Designing an antibody against an Amycolatopsis protein

The target is a protein-tyrosine-phosphatase-like N-terminal domain-containing protein from Amycolatopsis.

Target sequence: MSTHPSPRERLEIRSVIQRLTVKFATAHSAGHIQDVVDESYRTFDDARIRDFVPLLTERRARRELAKANS

Starting antibody Fv, numbered sequentially along its heavy (H:) and light (L:) chains: VH: QVQLQESGPGLVKPSETLSLTCTVSGGSVSSGLNSWIRQPPGKGLEWIGYILSGGLTNYNPSLKSRVTISVDTAKNQFSLNLNSVTAADTAVYYCARSGIKYNPDTDTLELDPVWGQGTPVTVSS VL: DIVMTQSPLSLPVTPGEPASMSCRSSQSFVRSTGFDLLDWYLQKPGQSPQLLIYLADELASGVSDRFSGSGSGTNFTLKISRVEAEDVGVYYCMQFTGGPMTFGPGTKVDIK

Predicted complex (target, then binder):
């Protein structure tokens, strides 16, 4: 049953968290940033084509974190 | 930098199989979405199909019965076989790869498509 | 099957002036992703297509900010703020939502 993300996909998501933590550090806590990225990433759990999941995760999380009053 | 180069015969007889190979350099054929696209003379782009890193293929429904796309990881190549060709299959054939890449200038992931230069194929007696 | 259409099919332009073209899909593709997976490509004479815009409105790396994309759902627009001579070619929209890829028929941009 398990469709675990590839090692590359996992590393790319970790890198997204790290970059967004730096980018949004003055507006959000590191924990909140990680939660937003994790929630964004989970929206793609059922995606069959995973090659773009890190890109889409980053864009979704950045849109959420850029809102004025999260 | 990922680069793609099409190779194969430029002339194929009707009813035979068109076989083309795309060689990937500067990256792994096992990453990204590897596609074949064609363009008949004076006409627009037509998607033929793609193959993913896990081997999943998807083909244009109008061509599906005649098309096979495959990967050779040892040679870092992916290939197109189009069976039972006719004059309507005359086109420039492109291989293309869609992947993602980190851009340090924007500090983000970006779409990173690469196209080959195209190889003309004529189907003629 | 997804049908992509583009308008106009032929677009004469004057250097220095703005230009605009549209792309429409027969059905919306904002599904579980929350994004319009729509790309714009330019094919200059004698060349392979090159990416201009992805995700409907994201400018590709190395592409002039004279280009911009907009739209959502089924209706998308590409704009050039100031046309230059090197913008001549055919502009294709292309959608990809995890099934078939579909190109539009193209908008041919020529200098008047």
């Amino acid at each position: 049953m398990s469709t675990h993300p590839s090692p590359r996909e996992r590393l790319e998501i970790r890198s997204v968290i790290q970059r967004l933590t730096v980018k949004f550090a003055t507006a959000h806590s590191a924990g909140h940033i990680q939660d937003v990225v994790d929630e964004s990433y989970r929206t793609f759990d059922d995606a069959r084509i995973r090659d773009f999941v890190p890109l889409l995760t980053e864009r979704r999380a950045r849109r959420e974190l850029a809102k004025a009053n999260s | 930098q990922v680069q793609l180069q099409e190779s194969g015969p430029g002339l194929v007889k009707p009813s035979e199989t068109l076989s083309l190979t795309c060689t990937v350099s500067g990256g792994s054929v096992s990453s990204g979405l590897n596609s074949w696209i064609r363009q008949p003379p004076g006409k627009g782009l037509e998607w033929i199909g793609y193959i993913l890193s896990g081997g999943l293929t998807n083909y244009n429904p109008s061509l599906k019965s005649r098309v096979t796309i495959s990967v050779d990881t040892a040679k870092n190549q992916f290939s197109l076989n189009l069976n039972s060709v006719t004059a309507a299959d005359t086109a420039v054939y492109y291989c293309a790869r869609s992947g993602i890449k980190y851009n340090p200038d924007t500090d983000t992931l970006e779409l990173d498509p690469v196209w080959g230069q195209g190889t003309p194929v004529t189907v003629s007696s | 099957d997804i049908v992509m259409t583009q308008s106009p099919l032929s677009l004469p332009v004057t250097p220095g002036e703005p230009a605009s073209m549209s792309c429409r899909s027969s059905q919306s593709f904002v599904r579980s992703t929350g994004f319009d997976l729509l790309d714009w490509y330019l094919q200059k004479p004698g060349q392979s297509p090159q990416l201009l815009i992805y995700l409907a409105d994201e400018l590709a790396s190395g592409v002039s900010d004279r280009f911009s994309g907009s739209g959502s759902g089924t209706n998308f627009t590409l704009k050039i703020s100031r046309v230059e001579a090197e913008d001549v070619g055919v502009y294709y929209c292309m959608q990809f939502t995890g099934g078939p890829m579909t190109f539009g028929p193209g908008t041919k941009v020529d200098i008047k």

All structures and binding outcomes here come from prediction, and none from an assay.

What does H:S31N do in CDR-H1, where the serine grazes the target's R8 and D51? Predicted binding is much weaker. The model finds no reliable pose, and such faint contacts do not explain the loss.

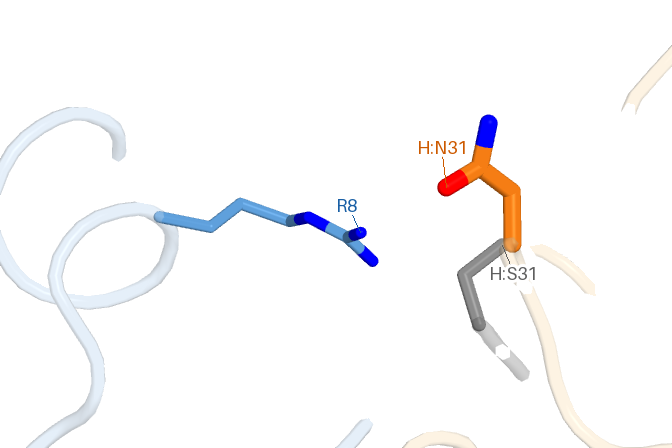
H:S31N laid onto the earlier pose near R8, with the old side chain gray, the new one orange and the target blue. Here and below, any dashes link polar atoms that lie close in one sampled model; only those that persist from model to model count as bonds in the text.

H:T108 in CDR-H3 rests on R62, and framework residue L:Y54 hydrogen-bonds to R59. What follows from H:T108I with L:Y54K? Predicted affinity is far lower, with no dependable pose. A lysine beside R59 may be repelled, though either change could be responsible.

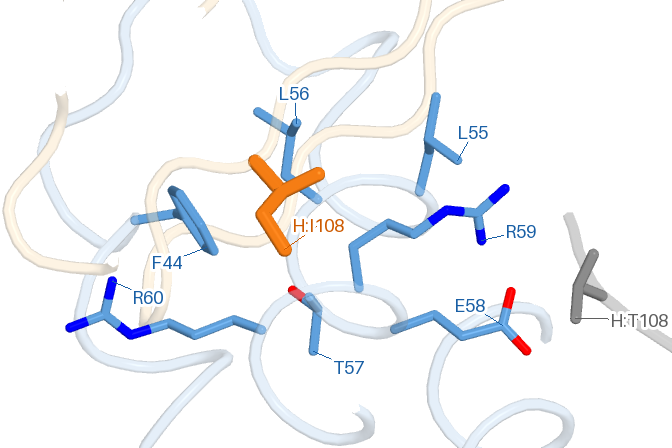
H:T108I laid onto the earlier pose, with F44 and L55 through R60.

In CDR-L1, L:F35 lies against L56, R59, R60 and R63, and L:L37 brushes L56, while L:E58 in CDR-L2 forms a salt bridge with R59. How do L:F35L, L:L37R and L:E58S fare together? They give much weaker predicted binding and an uncertain pose. Losing a ring and an acid while adding positive charge probably suits this arginine-rich helix poorly.

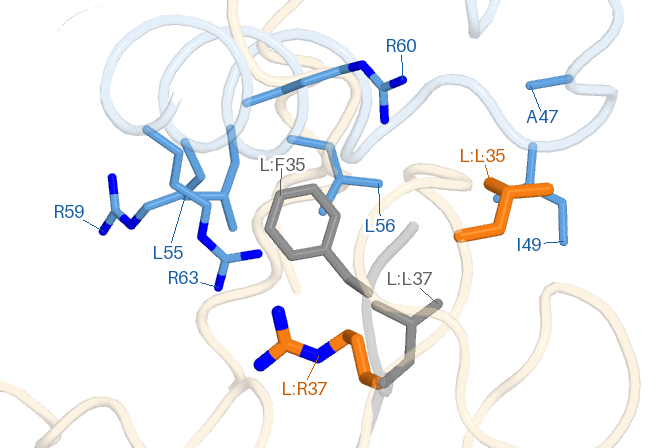
L:F35L and L:L37R laid onto the earlier pose near L56, R59, R60 and R63.

In CDR-H3, H:G99 just reaches F52, and H:L111 sits against F52 and L55. What about H:G99L with H:L111A? Predicted affinity is far lower, and the antibody cannot be placed reliably. Alanine may cover the hydrophobic patch too thinly, or the loop may need its glycine.

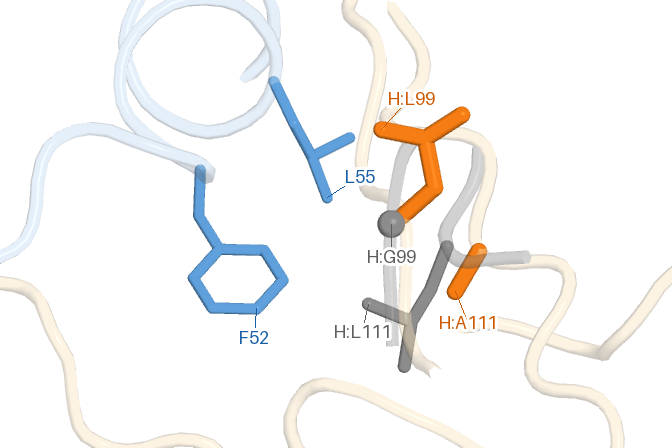
H:L111A and H:G99L laid onto the earlier pose beside F52 and L55.

H:S98 in CDR-H3 contacts F52, and L:G98 in CDR-L3 skims I49. What comes of H:S98N with L:G98T? Predicted binding is stronger, and this variant becomes the running best. The asparagine stays on F52 and the threonine grazes R48, contacts too similar to explain the gain.

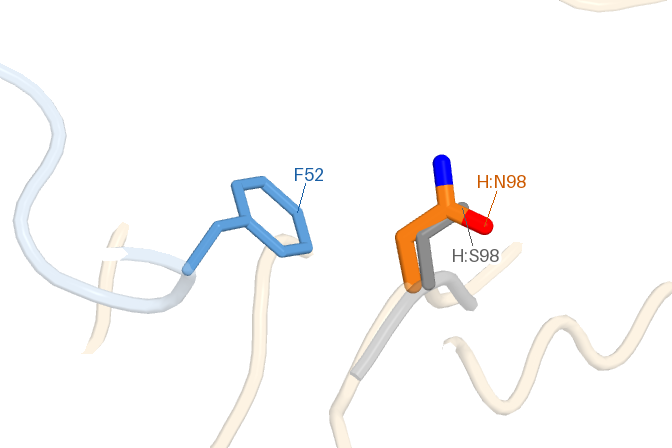
H:S98N beside F52.

How about H:G99R and H:L111S, replacing the glycine near F52 and the leucine on F52 and L55? Predicted affinity is far lower than for the running best, with no trustworthy pose. Polar groups may fit this greasy patch badly, or the missing glycine may matter more.

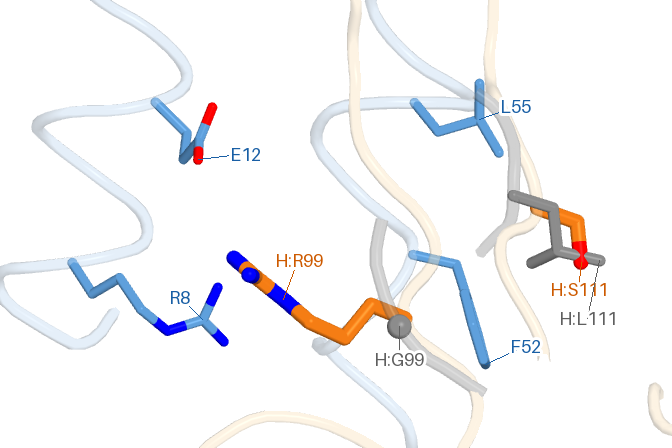
H:L111S and H:G99R laid onto the earlier pose near R8, E12, F52 and L55.

In CDR-H3, H:D107 lightly touches R19 and E58, and H:E110 lightly touches L55 and R59. What if H:D107G and H:E110D accompany L:F35V, at the ring lying on L56, R59, R60 and R63? Predicted binding is much weaker. The valine rests only on F44, and both H:L109 and L:Y54 lose hydrogen bonds to R59. New contacts elsewhere, including one to K23, apparently cannot compensate.

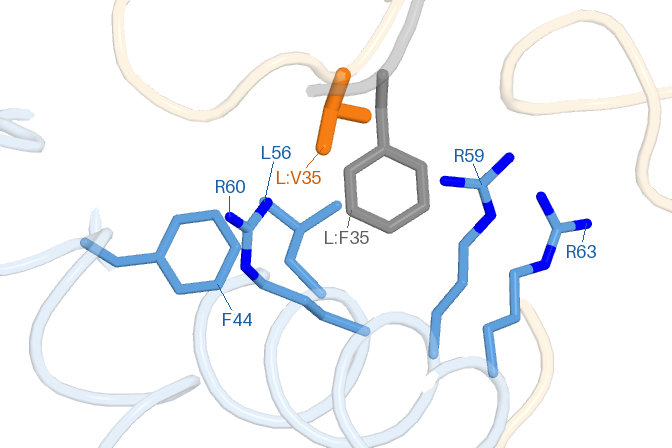
L:F35V with F44, L56, R59, R60 and R63.

And L:F35Y alone, adding a hydroxyl to that same ring? Predicted affinity is higher, so the tyrosine joins the running best. It settles on F44 and L56. The same two hydrogen bonds to R59 disappear, but L:L55 now leans on R59 and bonds to it through the backbone, and L:Y54 meets the target's L55. The gain plausibly comes from this repacking around a retained aromatic ring.

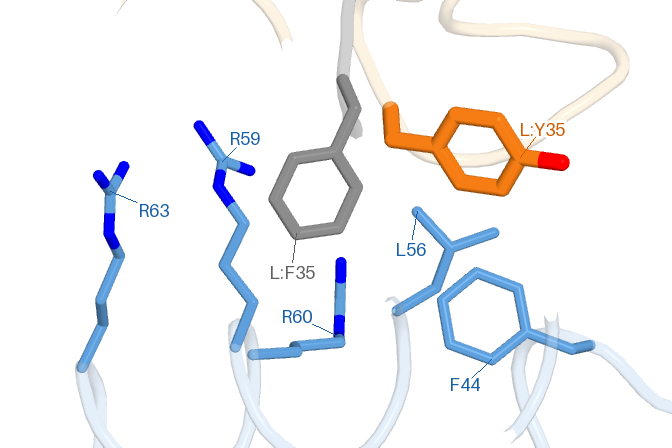
L:F35Y with F44, L56, R59, R60 and R63.

H:N98 lies on F52, H:G99 grazes it, and L:G34 in CDR-L1 grazes R60. Where do H:N98S, H:G99V and L:G34R lead? To much weaker predicted binding. The serine keeps F52, the valine makes no lasting contact, and the arginine reaches T43. Replacing either glycine could strain a loop.

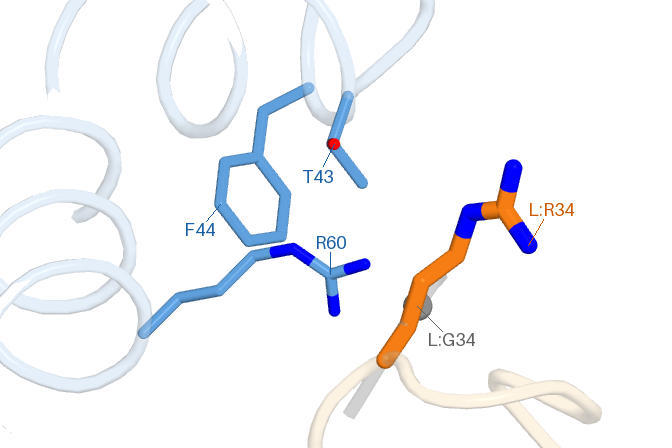
L:G34R near T43, F44 and R60.

What does H:S53H do in CDR-H2, where the serine only skims D51? Predicted affinity is about the same, and the running best stays. The histidine holds no steady contact, suggesting a peripheral position.

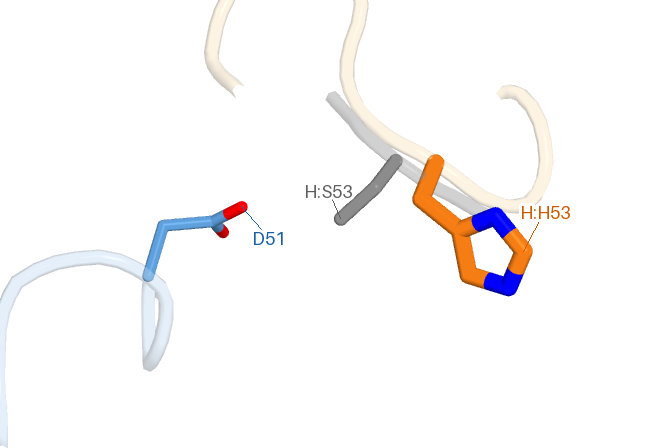
H:S53H near D51.

H:D107 now rests on R19, while H:G99 still brushes F52. What happens with H:G99L and H:D107S? Predicted binding is far weaker. The leucine finds no steady partner, while the serine and H:T106 make backbone hydrogen bonds to K23. Losing an acid near R19 may hurt, and every variant replacing H:G99 has fared badly, though always alongside other changes.

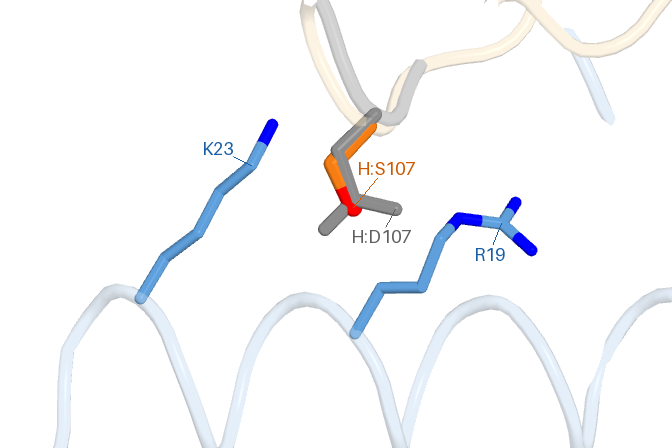
H:D107S with R19 and K23.

H:Y102 in CDR-H3 lies against R19, and L:F96 in CDR-L3 against I49 and F52. How does H:Y102E with L:F96M compare? Predicted affinity is much lower. The glutamate gains a salt bridge to R19, but the methionine keeps only F52. An exposed ion pair probably cannot repay the loss of two rings.

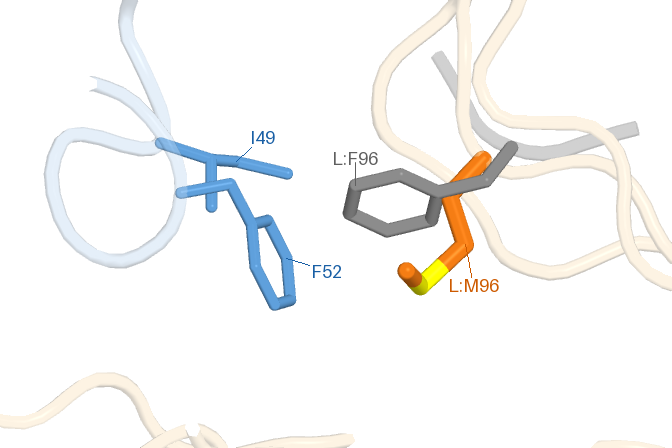
L:F96M beside I49 and F52.

H:L109 in CDR-H3 nestles against P54, L55 and E58, with a backbone hydrogen bond to E58, while H:N98 meets F52. What of H:N98V with H:L109G? Predicted binding is far weaker, and no convincing pose emerges. Glycine likely removes a hydrophobic anchor, although the valine may contribute.

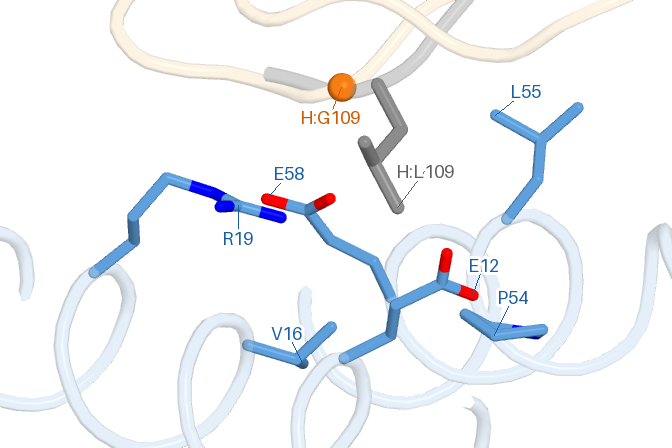
H:L109G with E12, V16, R19, P54, L55 and E58.

Suppose that leucine on P54, L55 and E58 changes by H:L109F, along with H:T108R at the threonine now resting on E58? Predicted affinity is higher, and both changes are carried forward. The phenylalanine keeps the leucine's contacts and adds E12 and V16, while the arginine only brushes R19, E58 and R62. H:D107 gains backbone hydrogen bonds to R19 and R62, though L:E58 loses a salt bridge with R62. Fuller packing between the helices is the likelier cause, but neither change is tested alone.

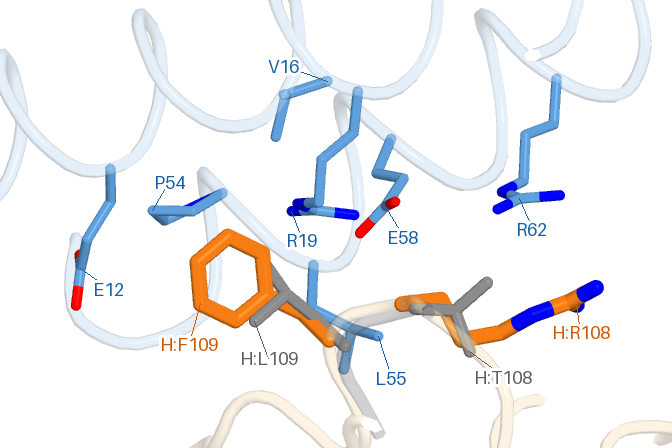
H:L109F and H:T108R with E12, V16, R19, P54, L55, E58 and R62.

With H:S31 grazing R8 and H:L111 covering F52 and L55, what do H:S31A and H:L111M do? Predicted binding hardly moves, so neither is kept. The alanine has no steady contact, and the methionine holds only F52. Another sizeable hydrophobic side chain seems acceptable at H:111.

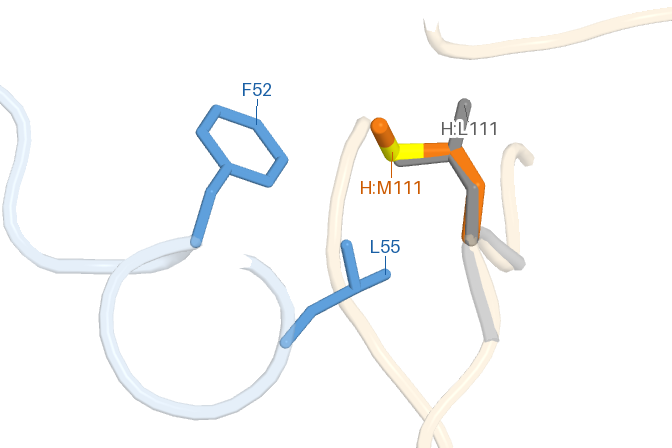
H:L111M with F52 and L55.

H:G32 in CDR-H1 lightly touches D51. What is the effect of H:G32E? Predicted affinity is much lower. The glutamate lands close to D51, and the pose shifts, costing contacts with F52, R19 and R63. Repulsion between the two acids is a likely cause, perhaps with crowding.

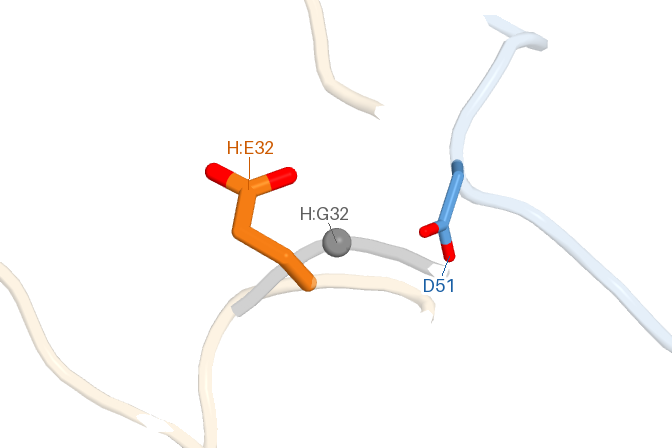
H:G32E near D51.

H:S31 skims R8, L:L37 now has no steady contact, and L:T97 in CDR-L3 brushes I49. How do H:S31R, L:L37W and L:T97V turn out? Predicted binding is stronger, giving a new running best. The tryptophan spans F52 and L56, the valine makes no lasting contact, and the arginine lies against R8 despite their like charges. Added hydrophobic packing by the tryptophan is a plausible reason, though credit cannot be separated.

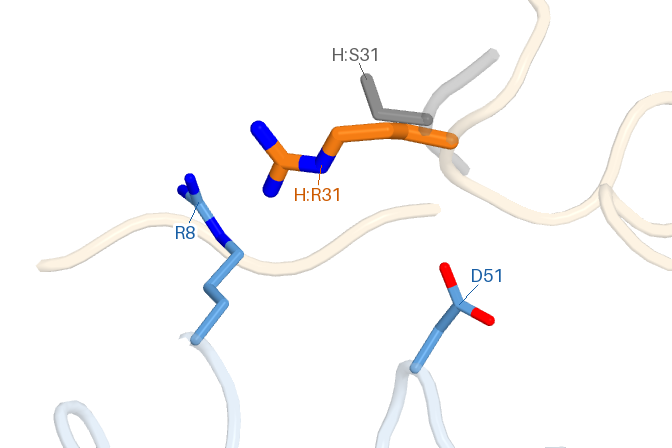
H:S31R near R8 and D51.

That variant is the overall best, with a confidently modelled interface and far higher predicted affinity than the start. It carries H:S31R, H:S98N, H:T108R, H:L109F, L:F35Y, L:L37W, L:T97V and L:G98T.

Its sequence: VH: QVQLQESGPGLVKPSETLSLTCTVSGGSVSRGLNSWIRQPPGKGLEWIGYILSGGLTNYNPSLKSRVTISVDTAKNQFSLNLNSVTAADTAVYYCARNGIKYNPDTDRFELDPVWGQGTPVTVSS VL: DIVMTQSPLSLPVTPGEPASMSCRSSQSFVRSTGYDWLDWYLQKPGQSPQLLIYLADELASGVSDRFSGSGSGTNFTLKISRVEAEDVGVYYCMQFVTGPMTFGPGTKVDIK

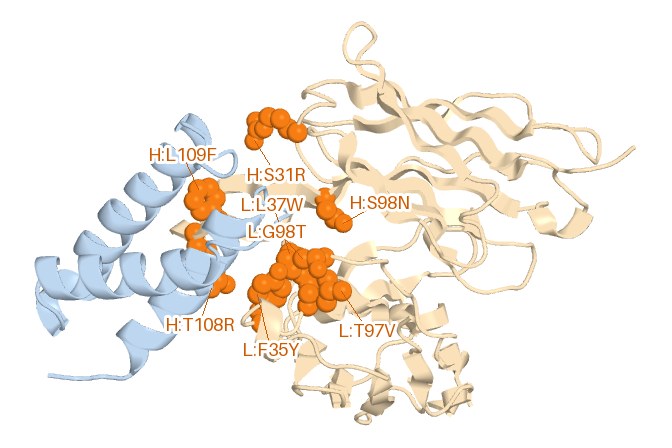
The whole final complex, target pale blue and binder pale orange, with side chains that differ from the start as orange spheres.

So what does this target want? The predictions favor broad hydrophobic cover of I49, F52, P54, L55 and L56. H:L33, H:Y50, H:L52 and L:F96 meet I49, while H:I100 and leucine or methionine at H:111 cover F52. Aromatic side chains are favored at H:109, reaching V16, at L:35, on F44 and L56, and at L:37, bridging F52 and L56. Only the tyrosine at L:35 shows its benefit in isolation.

Around that core, the predictions favor acids at L:57 and L:58 facing R59 and R63, with H:Y102 and H:D107 kept beside R19. They argue against an acid at H:32 next to D51 and against asparagine at H:31. On the weaker evidence of combined changes, they also disfavor replacing H:G99, shrinking the hydrophobic anchors, and adding positive charge to the light chain near the target's arginines.